How can a binder cover greasy side chains on a protein's strands while accommodating the arginines, lysine and histidines around them? That is the problem posed by this site on a BrnT family toxin from Actinomycetes. The binder is a nanobody, numbered sequentially rather than by an antibody scheme. All structures and binding effects here are computed, not measured, and may be mistaken.

Target: MGSPADAEFLEIDERNELHITKHGITAAELEQVFENYPVWAPNRRGRTATYLMVGRTFGGRPVIAAVFYDEMRRVVRPISVRECTQAEINKWL

Starting nanobody: QVQLQESGGGLVQAGGSLRLSCKASGILIESYVMTWYRQAPGKERELVALIYTSGSTYTVDSVKGRFTISRDNVQNTVYLEMNNLKPEDTAVYYCNALNDVTFDGYWGQGTQVTVSS

Predicted structure:
């Protein structure tokens, strides 16, 4: 029974990069969040099919992402990414 | 109220084809990331394919080249075209809509696909 905190890789490729960067978070910034000890939580509104990855870039930018976790490959695949709202900063960070 | 209703499942022999439909009401599907998931008995629900708000698609490697996700915004319906079906594709298939901003998610009740050898 795996957790996305056990993931080895953040999977960004030609299929998802355009979509996940559309709200102004770059692929490089999202990689920084992944490496900067993010908070992992089930996406309760997505009813546990996805997880939330919440954290900061190395420059301090607060980011929240809805992600799919592939336990067998130990890979996190971002689906939707944006900056945190102030409420999300207060709740998670 | 948001409703997603899957249809098109059934029993099919290996090598066969099915087309699943997910009819949505209460949302406009072009404003959501629409996803097909599946769940085999005793397994966790897994991603199969998704279509982004832009219309770009992604399919997982295990079904790449065999399954195609598409949508019809006029009919407000998402499709999963499944070709060259294999017994390991046997599962309940679920349609999901994810709000790209709020991350709210909605699920259908699922449709059974059974592939016999």
């Amino acid at each position: 029974m795996g957790s996305p905190a056990d993931a080895e890789f953040l999977e960004i490729d030609e299929r998802n990069e355009l979509h996940i960067t559309k709200h102004g978070i770059t692929a490089a910034e999202l990689e920084q969040v992944f490496e900067n000890y993010p908070v992992w939580a089930p996406n309760r509104r997505g009813r546990t099919a996805t997880y939330l990855m919440v954290g900061r870039t190395f420059g301090g930018r607060p980011v929240i992402a809805a992600v799919f976790y592939d336990e067998m490959r130990r890979v996190v695949r971002p689906i939707s990414v944006r900056e945190c709202t102030q409420a999300e900063i207060n709740k998670w960070l | 109220q948001v409703q997603l209703q899957e249809s098109g499942g059934g029993l099919v022999q290996a090598g066969g084809s099915l087309r699943l439909s997910c009819k949505a009401s209460g949302i406009l599907i072009e404003s959501y990331v629409m996803t097909w998931y599946r769940q085999a008995p005793g397994k966790e629900r897994e991603l199969v394919a998704l279509i982004y708000t832009s219309g770009s698609t992604y399919t997982v490697d295990s079904v790449k080249g065999r399954f195609t996700i598409s949508r019809d915004n006029v009919q407000n319906t998402v499709y999963l075209e499944m070709n060259n079906l294999k017994p390991e594709d046997t599962a309940v298939y679920y349609c999901n809509a994810l709000n790209d901003v709020t991350f709210d998610g909605y699920w259908g009740q699922g449709t059974q696909v059974t592939v016999s050898s």

Each trial modifies the template, meaning the best design so far. Substitutions are always in the binder.

## Trial 1: Position 100

Problem: In what direction, if any, would Asp100→Arg in CDR3 move predicted binding?

Solution: Sharply downward. Asp100 forms a salt bridge with the target's Lys22 and hydrogen-bonds to its His19 and Ser80. The arginine variant has no reliable modelled placement, plausibly because a long cation now faces Lys22. The template stays.

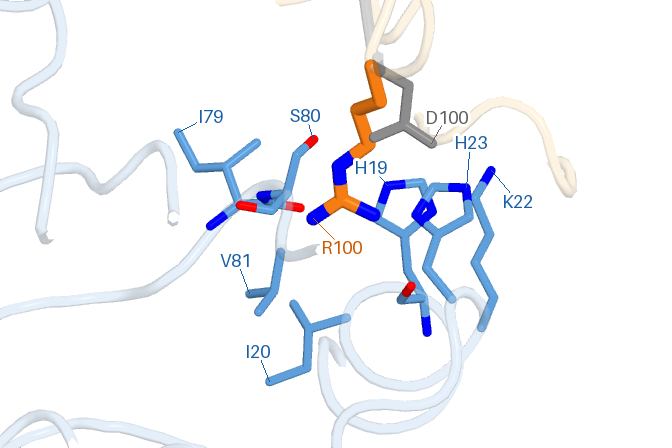
Asp100→Arg overlaid on the earlier pose near target His19, Lys22 and Ser80, with the old side chain gray, the new orange and target residues blue. In every panel, a dashed line is a polar contact in that particular model; a bond that most other predictions lack is treated as absent in the text.

## Trial 2: Positions 54 and 56

Problem: How do Ser54→Asp and Ser56→Asp in CDR2 alter predicted recognition of the target?

Solution: Recognition improves. Neither serine has a lasting contact. Asp56 packs against and hydrogen-bonds to target His19, which loses its bond to binder Asp100, while Asp54 only grazes that histidine. Acidic groups may suit this basic neighbourhood, though neither substitution can be credited alone. Both enter the template.

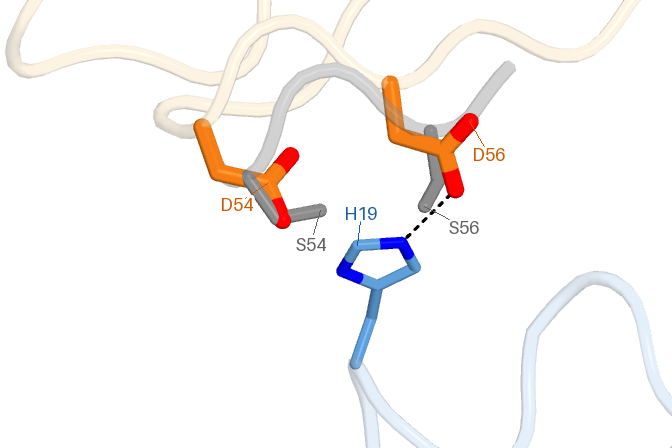
Ser54→Asp and Ser56→Asp beside target His19.

## Trial 3: Position 53

Problem: With Thr53→Trp in CDR2, would you expect a stronger or weaker binder?

Solution: Weaker, by prediction. Threonine only brushes target Lys22, whereas tryptophan rests against both Lys22 and His19. The hydrogen bond to His19 shifts from binder Asp56 to Asp54, suggesting that the bulky ring disturbs the loop's fit. Thr53 is retained.

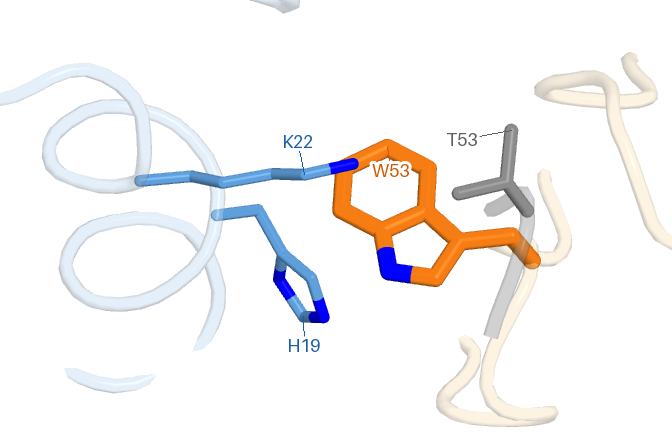
Thr53→Trp with target His19 and Lys22.

## Trial 4: Position 105

Problem: Which way, if at all, would Gly105→Asp in CDR3 shift computed binding?

Solution: Upward. Glycine's backbone hydrogen-bonds to target Arg44, while aspartate makes only glancing contact with target Asn43 and Arg44. The contacts do not explain the gain, although general attraction to this arginine-rich loop may contribute. Asp105 joins the template.

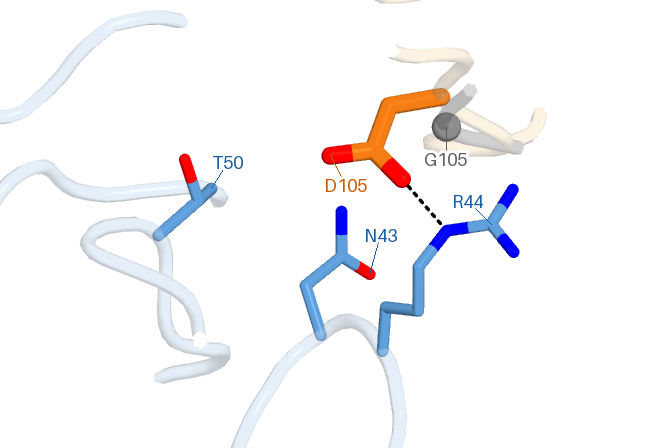
Gly105→Asp near target Asn43, Arg44 and Thr50.

## Trial 5: Positions 98 and 103

Problem: What do Leu98→Phe and Phe103→Val in CDR3 do to modelled recognition?

Solution: Recognition worsens greatly. In the template, Leu98 lies against target Ile79, and Phe103 against target Leu52, Ile64, Ala65, Ala66 and Ser80. The variant finds no dependable pose. Reshaping both hydrophobic contacts may spoil the fit, but this trial cannot apportion blame. Neither substitution is kept.

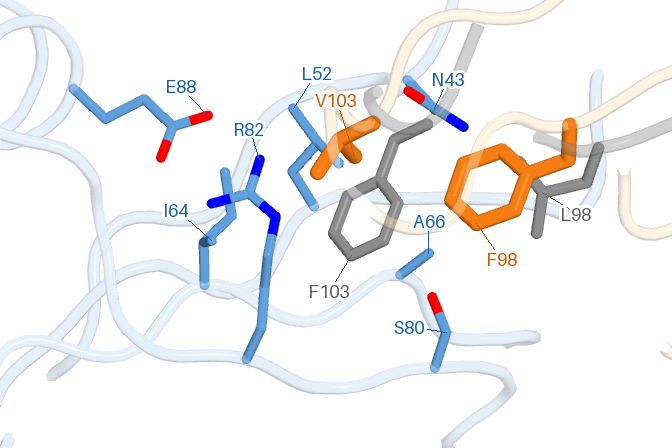
Leu98→Phe and Phe103→Val with target Leu52, Ile64, Ala66 and Ser80.

## Trial 6: Positions 56 and 106

Problem: Would Asp56→Tyr in CDR2 with Tyr106→His in CDR3 give a stronger or weaker predicted binder?

Solution: Weaker. Tyr56 leans on target Arg15 and His19 but lacks aspartate's hydrogen bond to His19. Neither residue at binder position 106 touches the target consistently. The lost bond and charge are plausible causes, though the effects are not separated. The template stands.

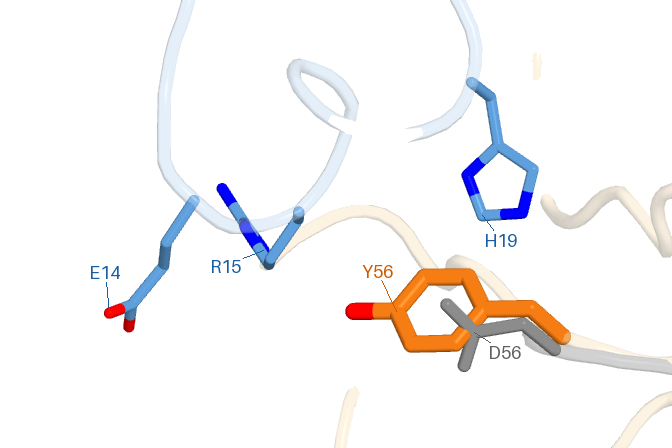
Asp56→Tyr near target Glu14, Arg15 and His19.

## Trial 7: Position 58

Problem: In what direction, if any, would Tyr58→Asp in CDR2 move predicted binding?

Solution: Essentially none. Tyrosine packs against target Arg15 and Arg77; aspartate forms salt bridges with both, while binder Thr57 loses its backbone bond to Arg15. Charge pairing and aromatic packing appear to be a roughly even trade. Tyr58 remains.

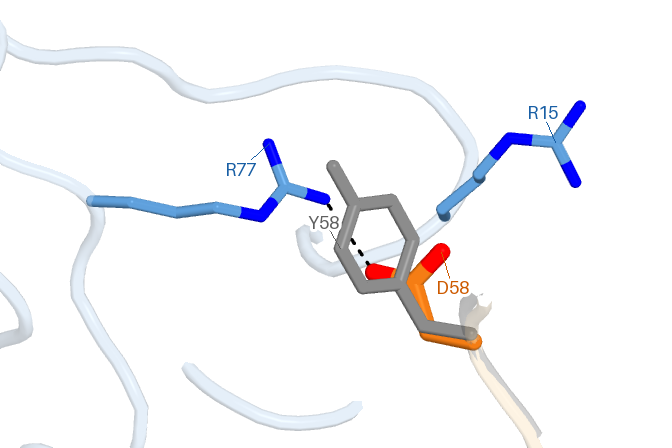
Tyr58→Asp with target Arg15 and Arg77.

## Trial 8: Position 103

Problem: How does Phe103→Trp in CDR3 alter computed recognition?

Solution: Recognition worsens sharply. Tryptophan keeps phenylalanine's contacts and adds a hydrogen bond to target Ser80. Elsewhere, however, binder Thr53 loses its bond to target Lys22, and binder Asp56 its packing on target His19. The larger ring may push the binder out of register. It is not adopted.

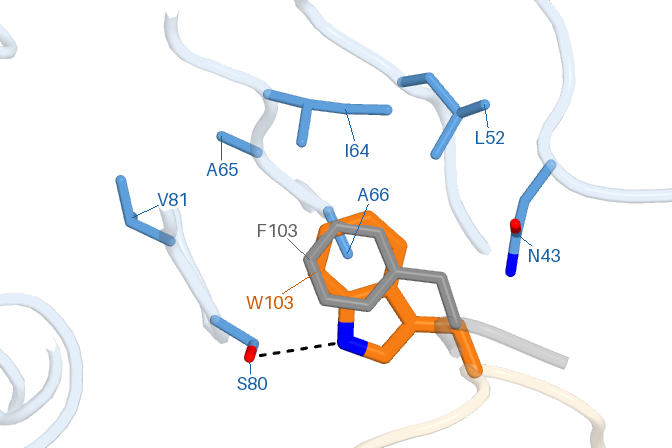
Phe103→Trp among target Leu52, Ile64, Ala66 and Ser80.

## Trial 9: Position 103

Problem: With Phe103→Val alone, would you expect a stronger or weaker binder?

Solution: Neither; the prediction is comparable. Valine gives up target Ala65 and Ser80 but still reaches Leu52, Ile64 and Ala66, so a ring seems unnecessary. This implicates Leu98→Phe, alone or in combination, in the collapse of trial 5. The template is unchanged.

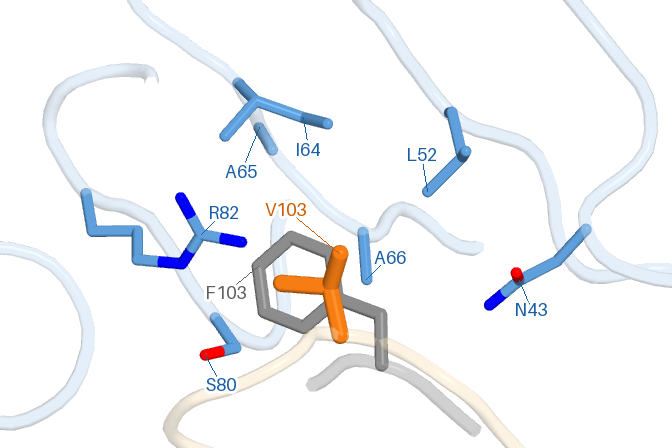
Phe103→Val among target Leu52, Ile64 and Ala66.

## Trial 10: Position 52

Problem: Which way, if at all, would Tyr52→His in CDR2 shift modelled binding?

Solution: Steeply downward. Both rings sit against target His19, so the contacts leave the drop unexplained. Perhaps the smaller, more polar imidazole covers that surface less well. Tyr52 stays.

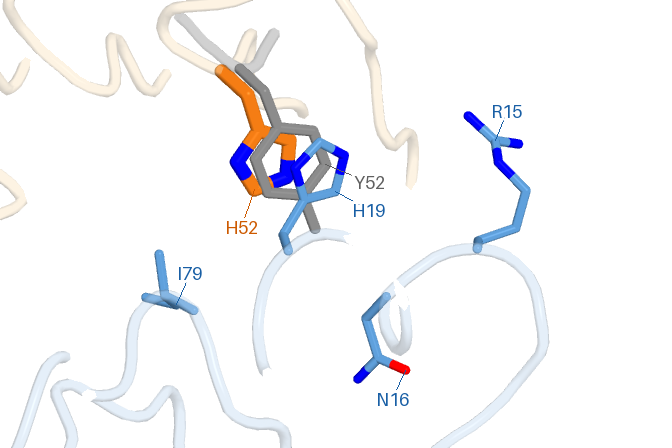
Tyr52→His near target Arg15, Asn16, His19 and Ile79.

## Trial 11: Position 52

Problem: What does Tyr52→Arg do to predicted recognition?

Solution: Recognition worsens greatly. Arginine also contacts target His19 and adds a hydrogen bond to the backbone of target Ile79, but binder Thr53 lets go of target Lys22. Together with the histidine result, this suggests a preference for a large, neutral aromatic side chain. The template keeps tyrosine.

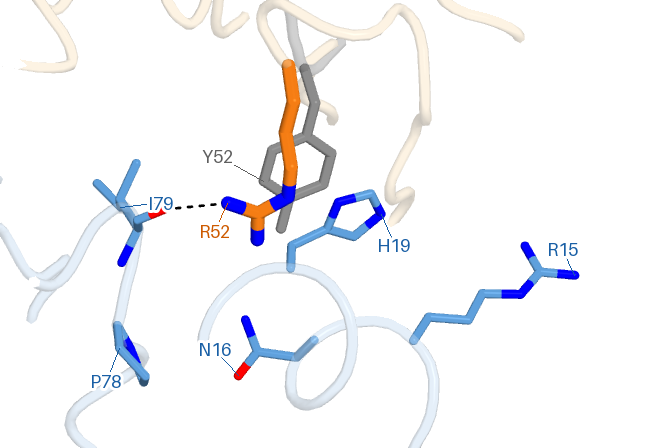
Tyr52→Arg near target His19, Pro78 and Ile79.

## Trial 12: Position 100

Problem: Would Asp100→Leu in CDR3 make a stronger or weaker predicted binder?

Solution: Much weaker. The salt bridge to target Lys22 and the backbone bond to target Ser80 disappear, and leucine merely skims target Ser80 and Arg82. Simply removing the negative charge seems costly, even without reversing it. Asp100 is retained.

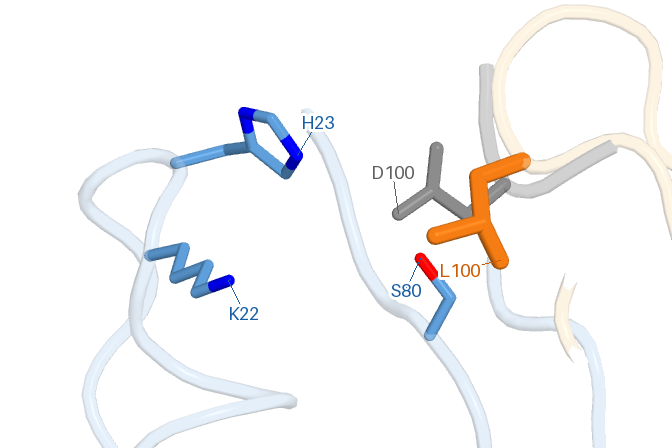
Asp100→Leu with target Lys22, His23 and Ser80.

## Trial 13: Position 103

Problem: In what direction, if any, would Phe103→Leu in CDR3 move computed binding?

Solution: Upward. Leucine gives up target Leu52 but keeps Ile64, Ala65, Ala66, Ser80 and the backbone bond to Asn43. Binder Leu98 gains contact with target Ala66, and binder Asp100 a hydrogen bond to target Ser80. Valine allows these gains too, so leucine's advantage may lie in filling the space more fully without a ring's bulk. Leu103 enters the template.

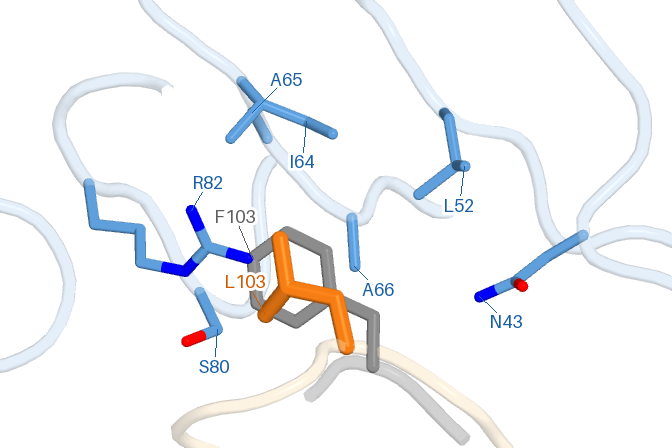
Phe103→Leu among target Ile64, Ala65, Ala66 and Ser80.

## Trial 14: Position 100

Problem: How does Asp100→Ser alter modelled recognition?

Solution: Recognition worsens sharply. Serine preserves the backbone bond to target Ser80 but loses the side-chain bond to it and the salt bridge with target Lys22. Arginine, leucine and serine all lack the carboxylate, which is probably what matters. The template stays.

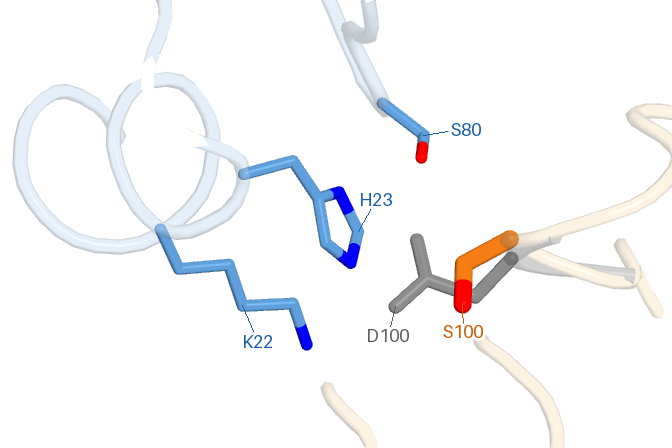
Asp100→Ser with target Lys22, His23 and Ser80.

## Trial 15: Position 30

Problem: With Glu30→Arg in CDR1, would you expect a stronger or weaker binder?

Solution: Neither; predicted binding is about the same. Neither side chain makes sustained contact with the target, which likely explains why even a charge reversal is tolerated. Glu30 remains.

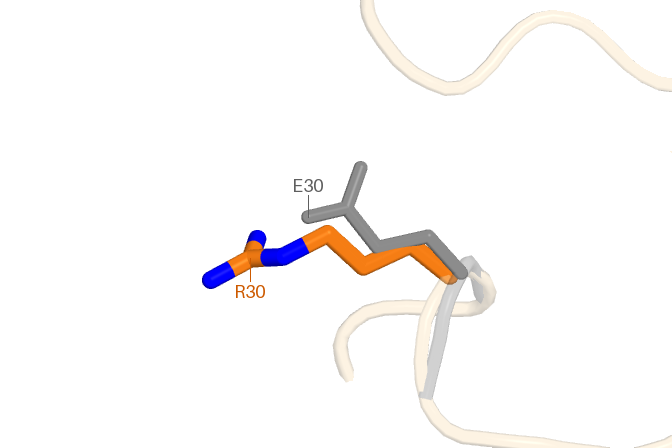
Glu30→Arg, with no target residue near enough to draw.

## Trial 16: Position 104

Problem: Which way, if at all, would Asp104→Leu in CDR3 shift predicted binding?

Solution: Upward. Both side chains only brush target Asn43 and Arg44, so the changes lie elsewhere. Binder Asp105 gains a backbone bond to target Asn43, and the framework's Arg45 and Trp107 meet target Thr48 and Thr50, respectively, although binder Asp100 loses its backbone bond to target Ser80. The benefit may come from the loop settling differently. Leu104 is carried forward.

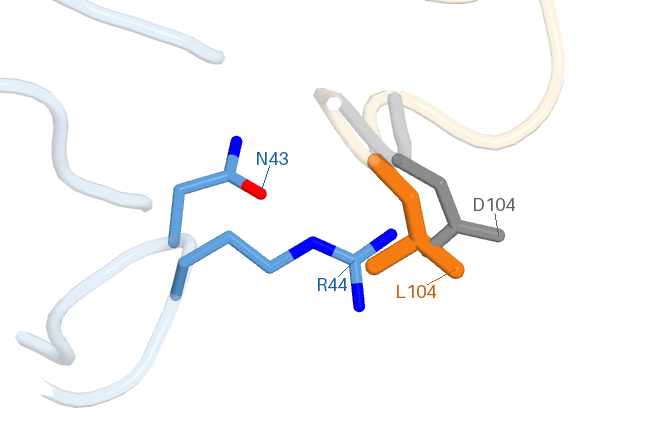
Asp104→Leu beside target Asn43 and Arg44.

## Trial 17: Positions 58 and 103

Problem: What do Tyr58→Arg in CDR2 and Leu103→Val in CDR3 do to computed recognition?

Solution: Recognition worsens greatly, and no trustworthy pose emerges. Tyr58 lies against target Arg15 and Arg77, where another arginine would probably be repelled. Valine may also cover less of Leu103's patch around target Ile64 and Ala66. Its earlier tolerance makes Arg58 the likelier cause, but that is not isolated. Neither is kept.

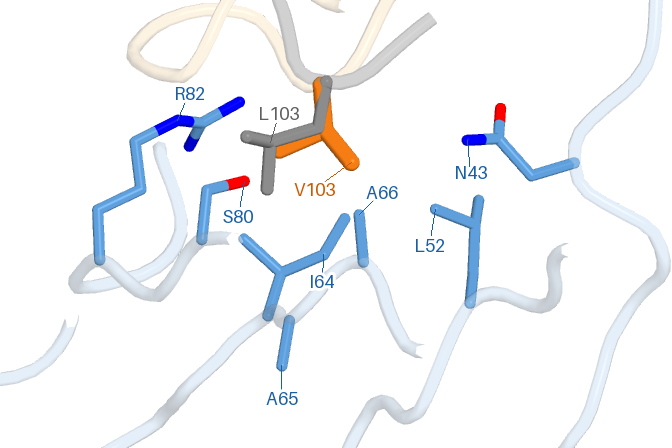
Leu103→Val with target Ile64, Ala65, Ala66 and Ser80.

## Trial 18: Position 98

Problem: Would Leu98→Glu in CDR3 make a stronger or weaker predicted binder?

Solution: Much weaker. Glutamate trades leucine's packing on target Ala66 and Ile79 for a hydrogen bond to target Ser80, and binder Val33 also loses Ile79. That bond probably cannot repay the cost of placing a charge against a nonpolar surface. Leu98 stays.

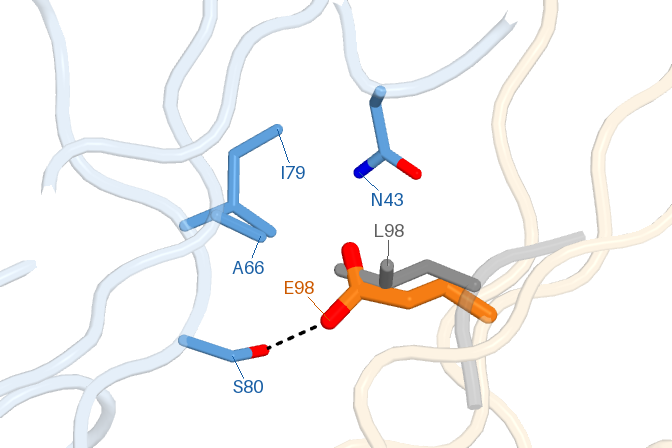
Leu98→Glu with target Ala66, Ile79 and Ser80.

## Trial 19: Position 53

Problem: In what direction, if any, would Thr53→Ser in CDR2 move modelled binding?

Solution: It stays about level. Threonine hydrogen-bonds to target Lys22 in this template, while serine hardly reaches it. That bond appears dispensable, and the position seems to accept small side chains more readily than tryptophan. Thr53 is retained.

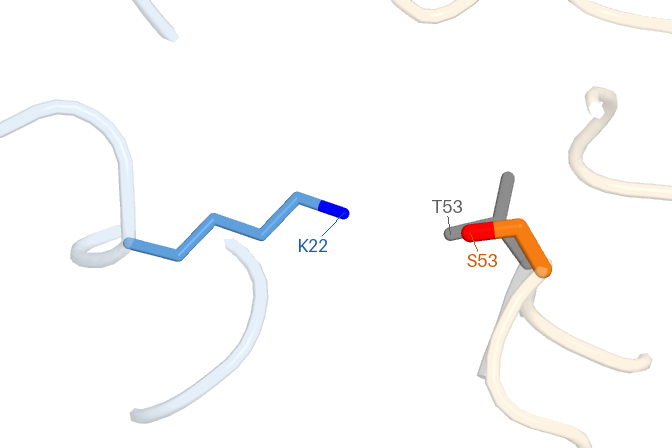
Thr53→Ser beside target Lys22.

## What this target wants

The best design is the template from trial 16, carrying Ser54→Asp, Ser56→Asp, Phe103→Leu, Asp104→Leu and Gly105→Asp. It is predicted to bind far better than the starting nanobody, with a confidently modelled interface.

Final nanobody: QVQLQESGGGLVQAGGSLRLSCKASGILIESYVMTWYRQAPGKERELVALIYTDGDTYTVDSVKGRFTISRDNVQNTVYLEMNNLKPEDTAVYYCNALNDVTLLDYWGQGTQVTVSS

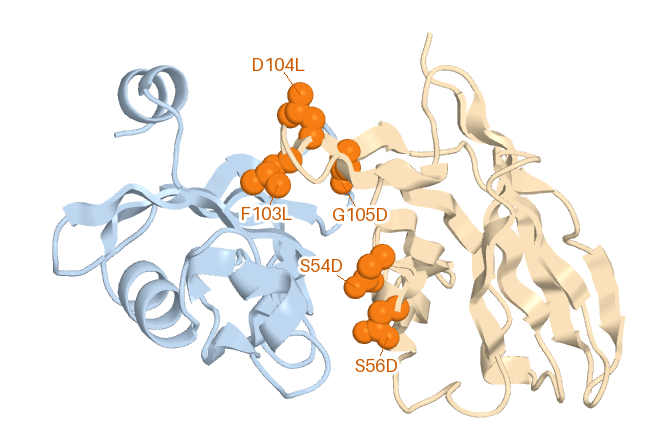
The final complex, with the target pale blue, the binder pale orange and side chains that differ from the start as orange spheres.

The predictions favor medium-sized aliphatic side chains against the target's strands: binder Leu98 on target Ala66 and Ile79, and binder Leu103 on target Ile64, Ala65 and Ala66. At the target's helix, they favor binder Asp100 paired with Lys22 and binder Tyr52 against His19, supported by the aspartate pair at binder positions 54 and 56 and a small residue at 53.

Binder position 58 accepts tyrosine or aspartate opposite target Arg15 and Arg77. Beside target Asn43 and Arg44, binder Leu104 and Asp105 are preferred, for less certain reasons. The binder's framework completes the surface, with Tyr37 and Leu47 on target Phe68, though neither is varied here.

The predictions argue against removing the binder's acid at 100, placing a charge at 98, putting tryptophan at 53 or 103, or replacing Tyr52 with histidine or arginine. They also suggest keeping new positive charges away from the target's lysine and arginines, and never judging a substitution by an added hydrogen bond alone.